A proline sits in a short loop between helical stretches of the phenylalanyl-tRNA synthetase alpha chain from Amycolatopsis, offering a small greasy knob for a binder to grip. This protein is our target, and the binder is a 120-residue nanobody.

Target sequence: MSALPPVRRDLSIAVAAEDRAEDLGDRVRTALGEDADLVESVEIRHETPCAQLPQQALARLGAERHQKNLLVRLVLRPLDRTLSDAEANVLRDRAYAALHQGTEHQWSGSQPPQRKRGEAPGSRDSGFR

Starting nanobody: EVQLAESGGGLVEPGGSLRLSCAASGRISDFNFLGWGRQAPGKQRELVATIDSEGSTDYVDSVKGRFTISRDNAKNTVYLQMNSLKPEDTAVYYCNAVTQVGPNFFESSWGQGTQVTVSS

Here is the predicted structure of the unmutated complex.
Amino acid sequence: MSALPPVRRDLSIAVAAEDRAEDLGDRVRTALGEDADLVESVEIRHETPCAQLPQQALARLGAERHQKNLLVRLVLRPLDRTLSDAEANVLRDRAYAALHQGTEHQWSGSQPPQRKRGEAPGSRDSGFR
Amino acid sequence: EVQLAESGGGLVEPGGSLRLSCAASGRISDFNFLGWGRQAPGKQRELVATIDSEGSTDYVDSVKGRFTISRDNAKNTVYLQMNSLKPEDTAVYYCNAVTQVGPNFFESSWGQGTQVTVSS
């Protein structure tokens, strides 16, 4: 295990109701290819069944009632050098694209940006960066 | 965590009306969505009516035209007016509040429920 500090990123996604953290981890590592070794863990922090969400929230996710809304933490641990925030954000965006099964992604014009508190130095709250 | 307390349930004959109220511990203007769900015996809880912060409403087909959700920010209360009640409306009714945590993650909170029974 690398002694370098980890970088954490939080993702808000919609996935199949039966998806488990190990399934998500596998998908992220497959999508990241050569960068897969940077992924220490993919952790489910919170989940809300989509059947419990109003249609307007589902529309913002592009999600269906049979799915679930997850807050996921991606933990990246560099092996031989530190990761910049810019590098970590690229990896987070690739992970998001591989995981999110809704037809709307991120904040594509439907919500004002929110400040996030830091999981990484200089980040805010449950960071999306 | 928000606390939600429902009232106004009871026994009513088919075709009758009831008005449910929900008092919240937090300001209802702070939630992205407010709503009412119901759970009939042996079934899963389902949302039947929602209202967003701008006052836009949505209903499931089985209650459209019969149920009206409303909110009164000054009284910090959410209402469900139920008209033309049918036996299939018999359920425990729950107040619901949904808040956004992070960019696109939503948390759903529910009250304790109030029983509505429609029977002759």
């Amino acid at each position: 295990m690398s002694a370098l500090p980890p970088v954490r990123r939080d993702l808000s996604i919609a996935v199949a109701a039966e998806d488990r953290a190990e399934d998500l981890g596998d998908r992220v590592r497959t999508a990241l290819g050569e960068d897969a070794d940077l992924v220490e863990s993919v952790e489910i922090r919170h989940e809300t069944p989509c059947a419990q969400l109003p249609q307007q929230a589902l529309a913002r996710l592009g999600a269906e009632r049979h799915q679930k809304n997850l807050l996921v933490r991606l933990v990246l641990r560099p092996l031989d050098r530190t990761l910049s925030d810019a590098e970590a954000n690229v990896l987070r965006d690739r992970a998001y694209a591989a995981l999110h099964q809704g037809t709307e992604h991120q904040w594509s014009g439907s919500q004002p940006p929110q400040r996030k508190r830091g999981e990484a130095p200089g980040s805010r709250d449950s960071g999306f960066r | 965590e928000v606390q939600l307390a429902e009232s106004g349930g009871g026994l009513v004959e088919p075709g009758g009306s009831l008005r449910l109220s929900c008092a919240a511990s937090g300001r209802i203007s702070d939630f992205n969505f407010l709503g009412w769900g119901r759970q009939a015996p042996g079934k899963q809880r389902e949302l039947v009516a929602t209202i967003d912060s701008e006052g836009s409403t949505d209903y499931v087909d089985s209650v459209k035209g019969r149920f009206t959700i409303s909110r009164d920010n000054a009284k910090n209360t959410v209402y469900l007016q139920m008209n033309s009640l049918k036996p299939e409306d018999t359920a425990v009714y729950y107040c619901n509040a949904v808040t956004q945590v992070g960019p696109n993650f939503f948390e759903s909170s529910w009250g304790q429920g109030t029983q509505v029974t429609v029977s002759s």

Every structure and binding effect here comes from computer prediction, with nothing measured. Residues are numbered sequentially along each chain, not by an antibody scheme.

That proline is the target's Pro54, and the nanobody surrounds it with Phe33 (CDR1), Leu47 (framework), Thr50 (CDR2) and Val98 (CDR3). More of CDR3 runs alongside the target's strands and past its helical Arg60. Each mutant changes the nanobody and is compared with the parent, the best design so far.

## Mutant 1

Phe33Asn + Phe106Trp is predicted to make the nanobody bind worse. Asn33 keeps the target's Pro54 but loses Gln56. The bulkier Trp106, in CDR3, reaches target Arg60 but gives up Leu53 and the backbone hydrogen bonds to Thr48 and Asn69. The pose shifts, and new framework contacts apparently fail to compensate.

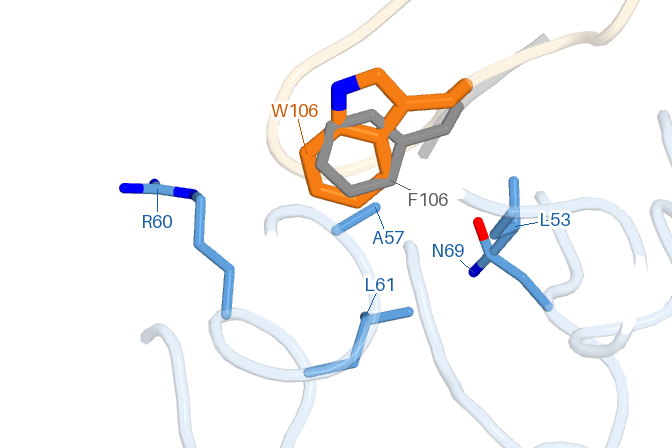
Phe106Trp near target Leu53, Arg60 and Asn69, with the old side chain gray, the new one orange and target residues blue. Each close-up shows one of several predicted models, with close polar atoms joined by dashes; only those that persist from model to model count as bonds in the text.

## Mutant 2

With Asn104Tyr + Ser108Arg, both in CDR3, the modelled association deteriorates sharply. Asn104 hydrogen-bonds to target Arg60 and Asn69 in the parent, while Ser108 only grazes Thr48 and Gln52. The mutant has no reliable pose, so crowding by the larger side chains is only a guess.

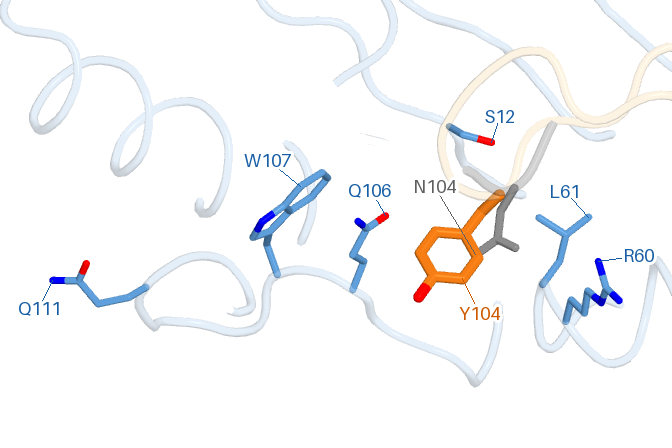
Asn104Tyr near target Arg60, Leu61 and Gln106.

## Mutant 3

Predicted binding, given Asp58Thr + Phe106Glu, drops steeply, and no convincing pose emerges. Asp58, in CDR2, only skims the target, whereas Phe106 rests against its Leu53, Ala57 and Leu61. Putting a charge on that hydrophobic patch is the likelier problem.

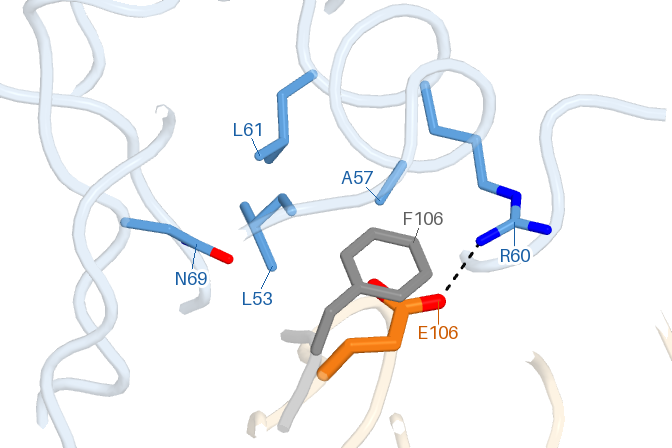
Phe106Glu near target Leu53, Ala57 and Leu61.

## Mutant 4

With Thr50Val + Phe105Asn in place, the target is expected to be engaged far worse, and the docking becomes uncertain. Valine resembles the threonine that touches target Pro54. Asparagine, however, probably cannot replace the CDR3 ring spread across the target's His46, Glu47, Asn69, Leu70 and Leu71.

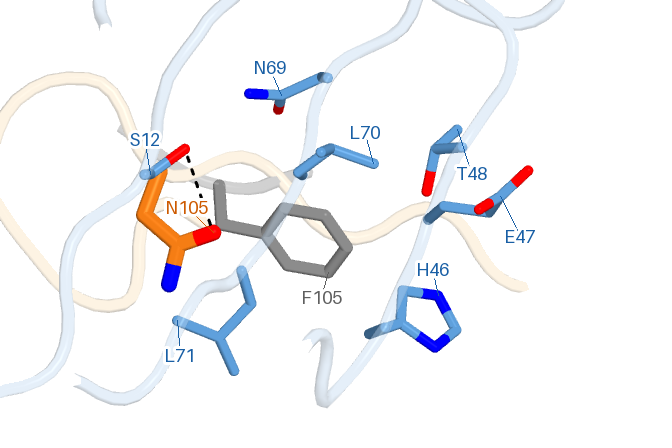
Phe105Asn near target His46, Glu47, Asn69 and Leu71.

## Mutant 5

Val101Ile + Asn104Leu makes the nanobody a better predicted binder, and becomes the parent. Position 101, in CDR3, has no stable contact either way. Leu104 keeps the backbone bond to target Asn69, trading the Arg60 hydrogen bond and Leu61 contact for packing on Gln106. A nonpolar side chain may suit this spot, though neither change is tested alone.

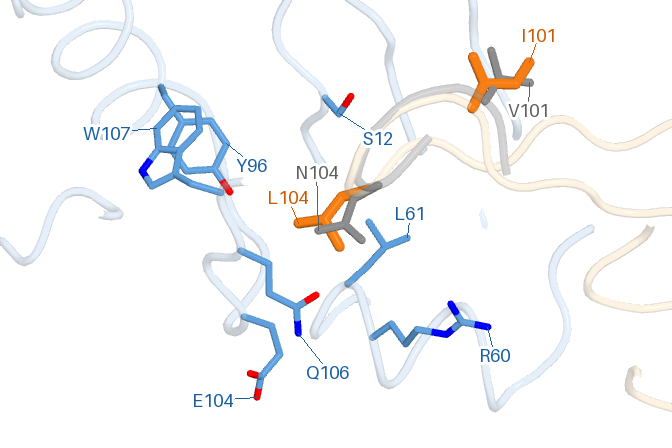
Asn104Leu and Val101Ile, with target Arg60, Leu61 and Gln106.

## Mutant 6

With Leu104Ser + Ser108Gly, the computed association weakens greatly. Ser104 holds the backbone bond to target Asn69 but no longer packs on Gln106, and Gly108 brushes only Thr48. Lost packing and a floppier loop could both contribute.

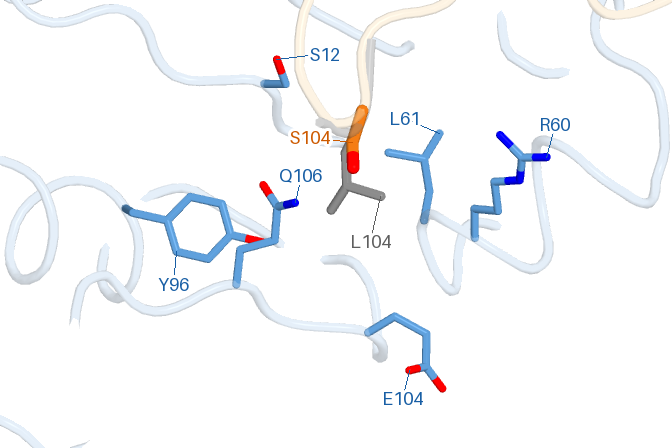
Leu104Ser near target Arg60, Leu61 and Gln106.

## Mutant 7

Predicted binding, given Pro103Tyr + Ser108Leu, stays about level. In CDR3, Tyr103 replaces glancing contacts with a backbone bond to target Ser12 and packing on Trp107, while Leu108 settles against Thr48 and Gln52. The extra contacts bring no clear gain, and the parent stays.

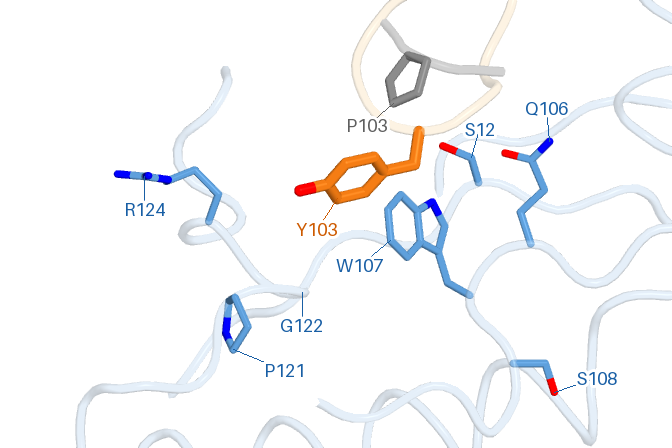
Pro103Tyr near target Ser12, Gln106 and Trp107.

## Mutant 8

With Leu104Phe + Ser108Trp in place, modelled engagement is much poorer than the parent's. Large rings replace the leucine on target Gln106 and the serine beside Thr48 and Gln52. They may be too bulky together, but there is no trustworthy pose to check.

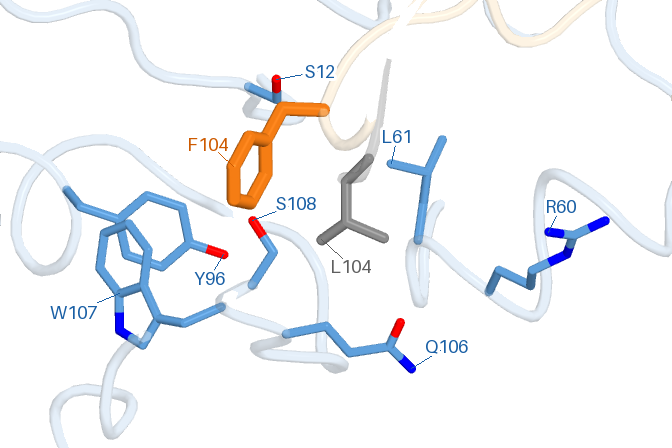
Leu104Phe laid onto the parent's pose, near target Arg60, Leu61 and Gln106.

## Mutant 9

Phe33Leu + Ser108Asp is predicted to make binding far worse, leaving no dependable pose. The parent's Phe33 covers target Pro54, Gln56 and Ala57, which leucine may not manage. Asp108 also adds a charge at the rim of the interface, so the cause is unclear.

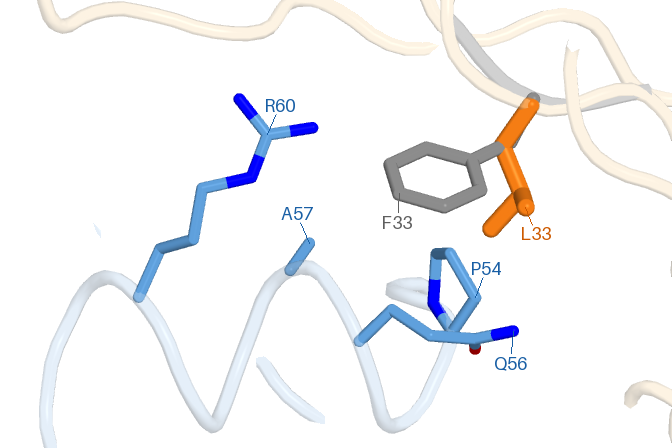
Phe33Leu laid onto the parent's pose, near target Pro54, Gln56 and Ala57.

## Mutant 10

With Asn32Tyr + Glu107Ser, the predicted association deteriorates. Tyr32, in CDR1, packs on and hydrogen-bonds to target Arg60, which Asn32 hardly reaches. Position 107, in CDR3, just brushes Thr48 before and after. These contacts don't explain the decline.

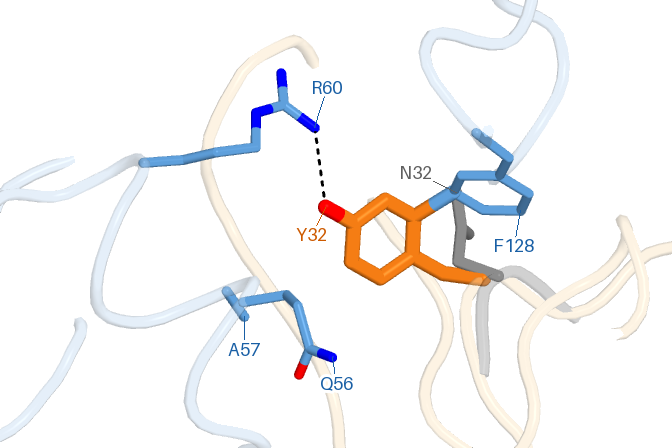
Asn32Tyr near target Gln56 and Arg60, with the parent laid onto the new pose.

## Mutant 11

Computed binding, given Phe33Thr + Ile101Thr, drops. Thr33 keeps target Pro54 but loses Gln56 and Ala57, and the nanobody's Phe105 slips off target Thr48. Position 101 still has no lasting contact, so the missing ring is the more visible suspect.

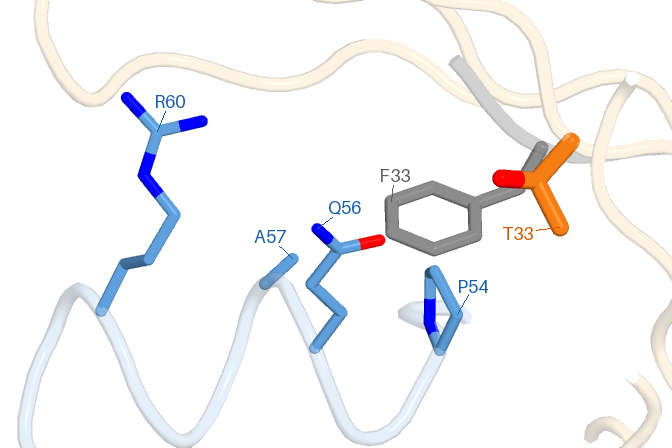
Phe33Thr near target Pro54, Gln56 and Ala57.

## Mutant 12

With Thr50Glu + Ile101Tyr in place, the target is expected to be held far less well, and no pose is credible. Ile101 has no steady contact to lose, but Thr50 lies against target Pro54, probably a poor neighbor for a carboxylate.

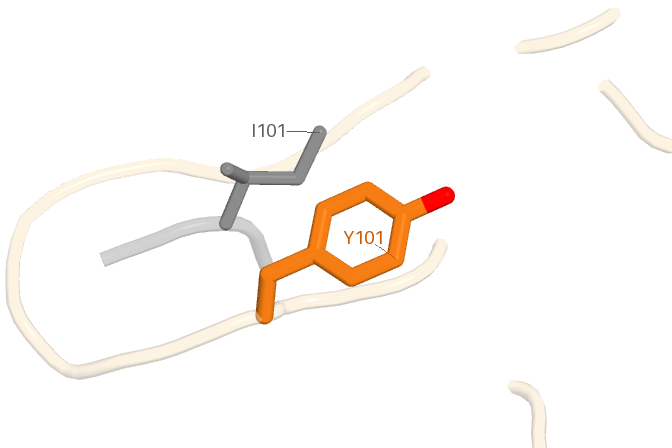
Ile101Tyr laid onto the parent's pose, with no target residue close enough to draw.

## Mutant 13

Ile101Pro + Leu104Phe makes the nanobody a worse predicted binder. Phe104 keeps leucine's contacts and adds the target's Leu61, Glu104 and His105, but neighboring Phe105 loses target Glu47 and Thr48. Either the ring or the stiff proline, which makes no steady contact, may distort CDR3.

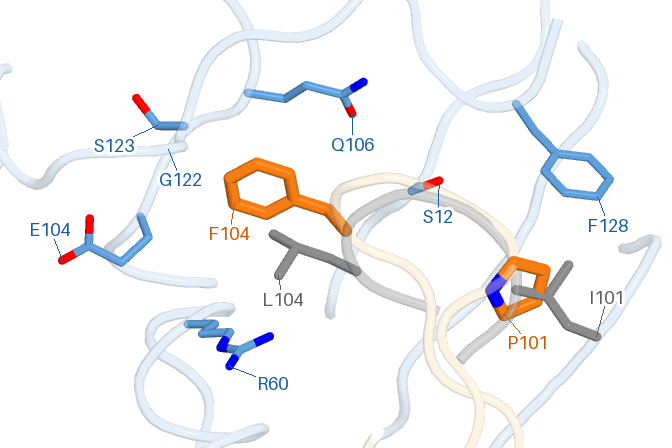
Leu104Phe and Ile101Pro, with target Arg60, Glu104 and Gln106.

## Mutant 14

With Leu104Ile + Phe106Val, the modelled association falls away badly and the pose is unresolved. Both newcomers branch near the backbone, where the parent hydrogen-bonds to target Thr48 and Asn69. Valine is also probably too short to span the target's Leu53, Ala57 and Leu61.

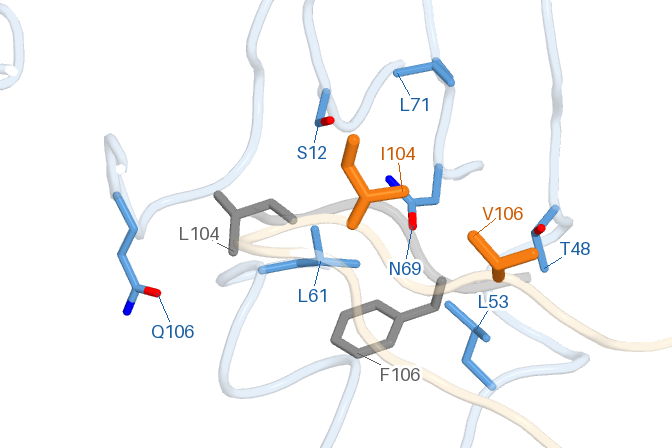
Leu104Ile and Phe106Val laid onto the parent's pose, near target Leu53, Leu61 and Asn69.

## Mutant 15

Predicted binding, given Gly55Asp + Asp58Glu in CDR2, rises, and this becomes the parent. Position 55 has no stable contact either way, and position 58 merely shifts from grazing target Gln55 to grazing Gln56. Leu104 gains packing on target Arg60 and loses its Asn69 backbone bond. The contacts offer no clear reason for the gain.

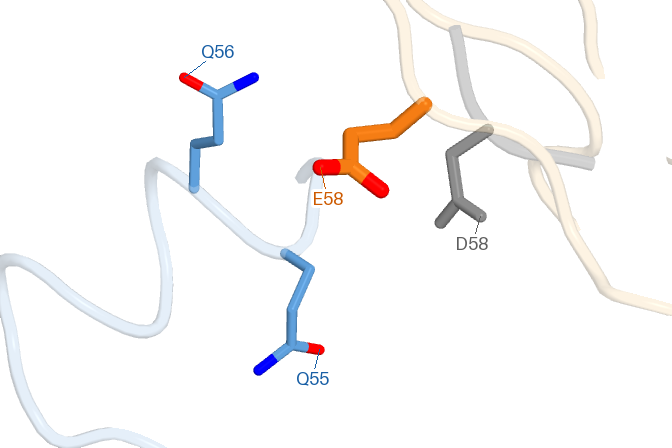
Asp58Glu near target Gln55 and Gln56.

## Mutant 16

With Phe33Thr + Pro103Thr in place, modelled engagement is worse than the parent's. Thr33 again loses target Gln56 and Ala57. In this parent Pro103 packs on the target's Asp10, Leu11 and Leu71, whereas Thr103 only skims Ser12 and Gln106. Both losses plausibly matter.

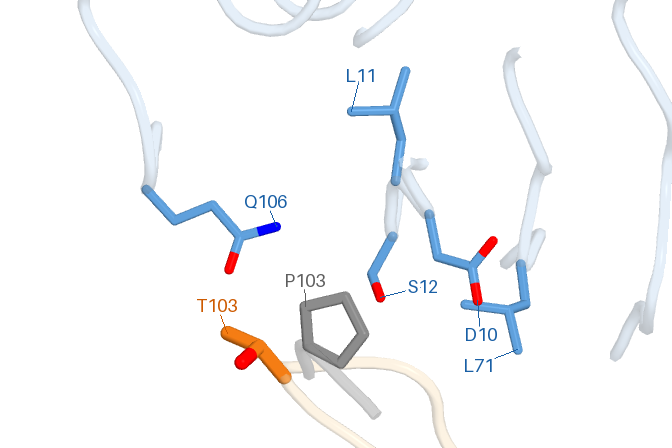
Pro103Thr near target Asp10, Leu11, Ser12 and Leu71.

## Mutant 17

Leu104Lys + Phe106Leu is predicted to make binding far worse, although most contacts survive. Lys104 swaps packing on target Arg60 for a hydrogen bond to its backbone, and Leu106 loses only Arg60. A positive charge beside that arginine, or a thinner fill of the hydrophobic patch, could be responsible.

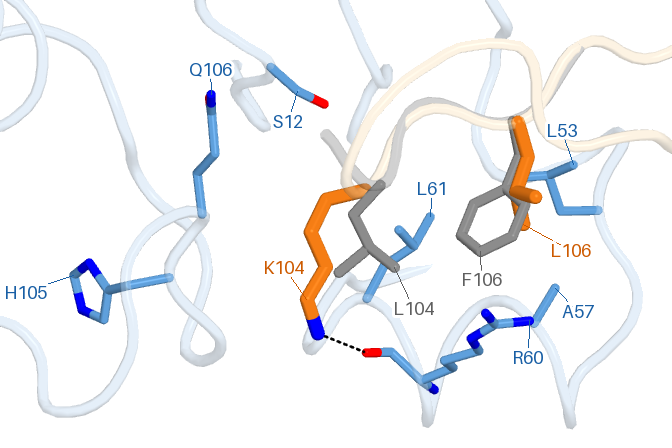
Phe106Leu and Leu104Lys near target Leu53, Arg60 and Leu61.

## Mutant 18

With Gln100Glu + Ser108Ala, the computed association improves, and both changes are kept. Gln100, in CDR3, scarcely touches target Arg60 in the parent, but Glu100 forms a salt bridge with it. Ala108 grazes Thr48 and Gln52 as serine does. Leu104 regains its backbone bond to target Asn69, and Pro103 takes over the one to Ser12. The charge pair is the likeliest reason, though it is not isolated.

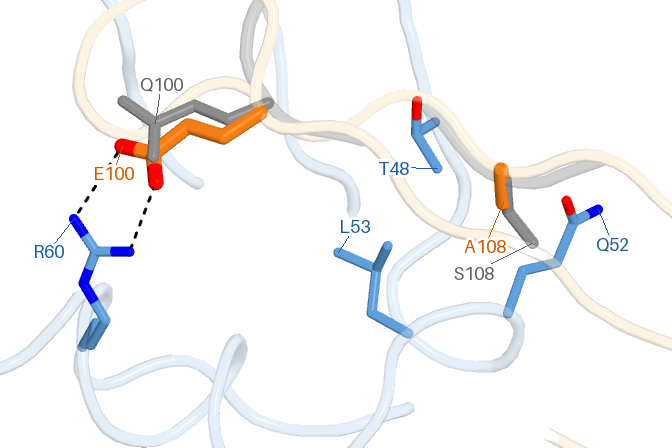
Gln100Glu and Ser108Ala near target Thr48, Gln52 and Arg60, with the parent laid onto the new pose.

## The final design

Mutant 18 is the best overall, carrying Gly55Asp + Asp58Glu + Gln100Glu + Val101Ile + Asn104Leu + Ser108Ala. It is predicted to bind far better than the start, with a confidently modelled interface.

Final nanobody: EVQLAESGGGLVEPGGSLRLSCAASGRISDFNFLGWGRQAPGKQRELVATIDSEDSTEYVDSVKGRFTISRDNAKNTVYLQMNSLKPEDTAVYYCNAVTEIGPLFFEASWGQGTQVTVSS

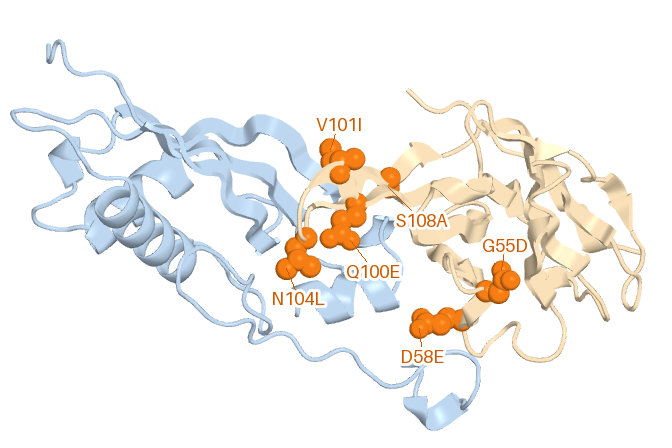
The final complex, with the target pale blue, the nanobody pale orange and changed side chains as orange spheres.

## What this target wants

The predictions favor three phenylalanines on the binder: Phe33 over target Pro54, Gln56 and Ala57, Phe105 across the strands, and Phe106 on the patch of Leu53, Ala57 and Leu61. Every mutant replacing one fares worse, though always alongside a second change. The nanobody's Leu47, Thr50 and Val98 complete the grip on the target's proline loop, and framework Trp110 holds target Gln52.

Near target Arg60, the models favor an acidic residue at binder position 100 and a leucine at 104. They also favor a CDR3 backbone placed to hydrogen-bond with target Ser12, Thr48 and Asn69.

The predictions argue against charges at binder positions 50 and 106, lysine or aromatic rings at 104, and shrinking the phenylalanines. Position 108 accommodates serine, alanine or leucine, while glycine, tryptophan and charged residues there appear only in much poorer mutants. Extra contacts alone do not guarantee better predicted binding.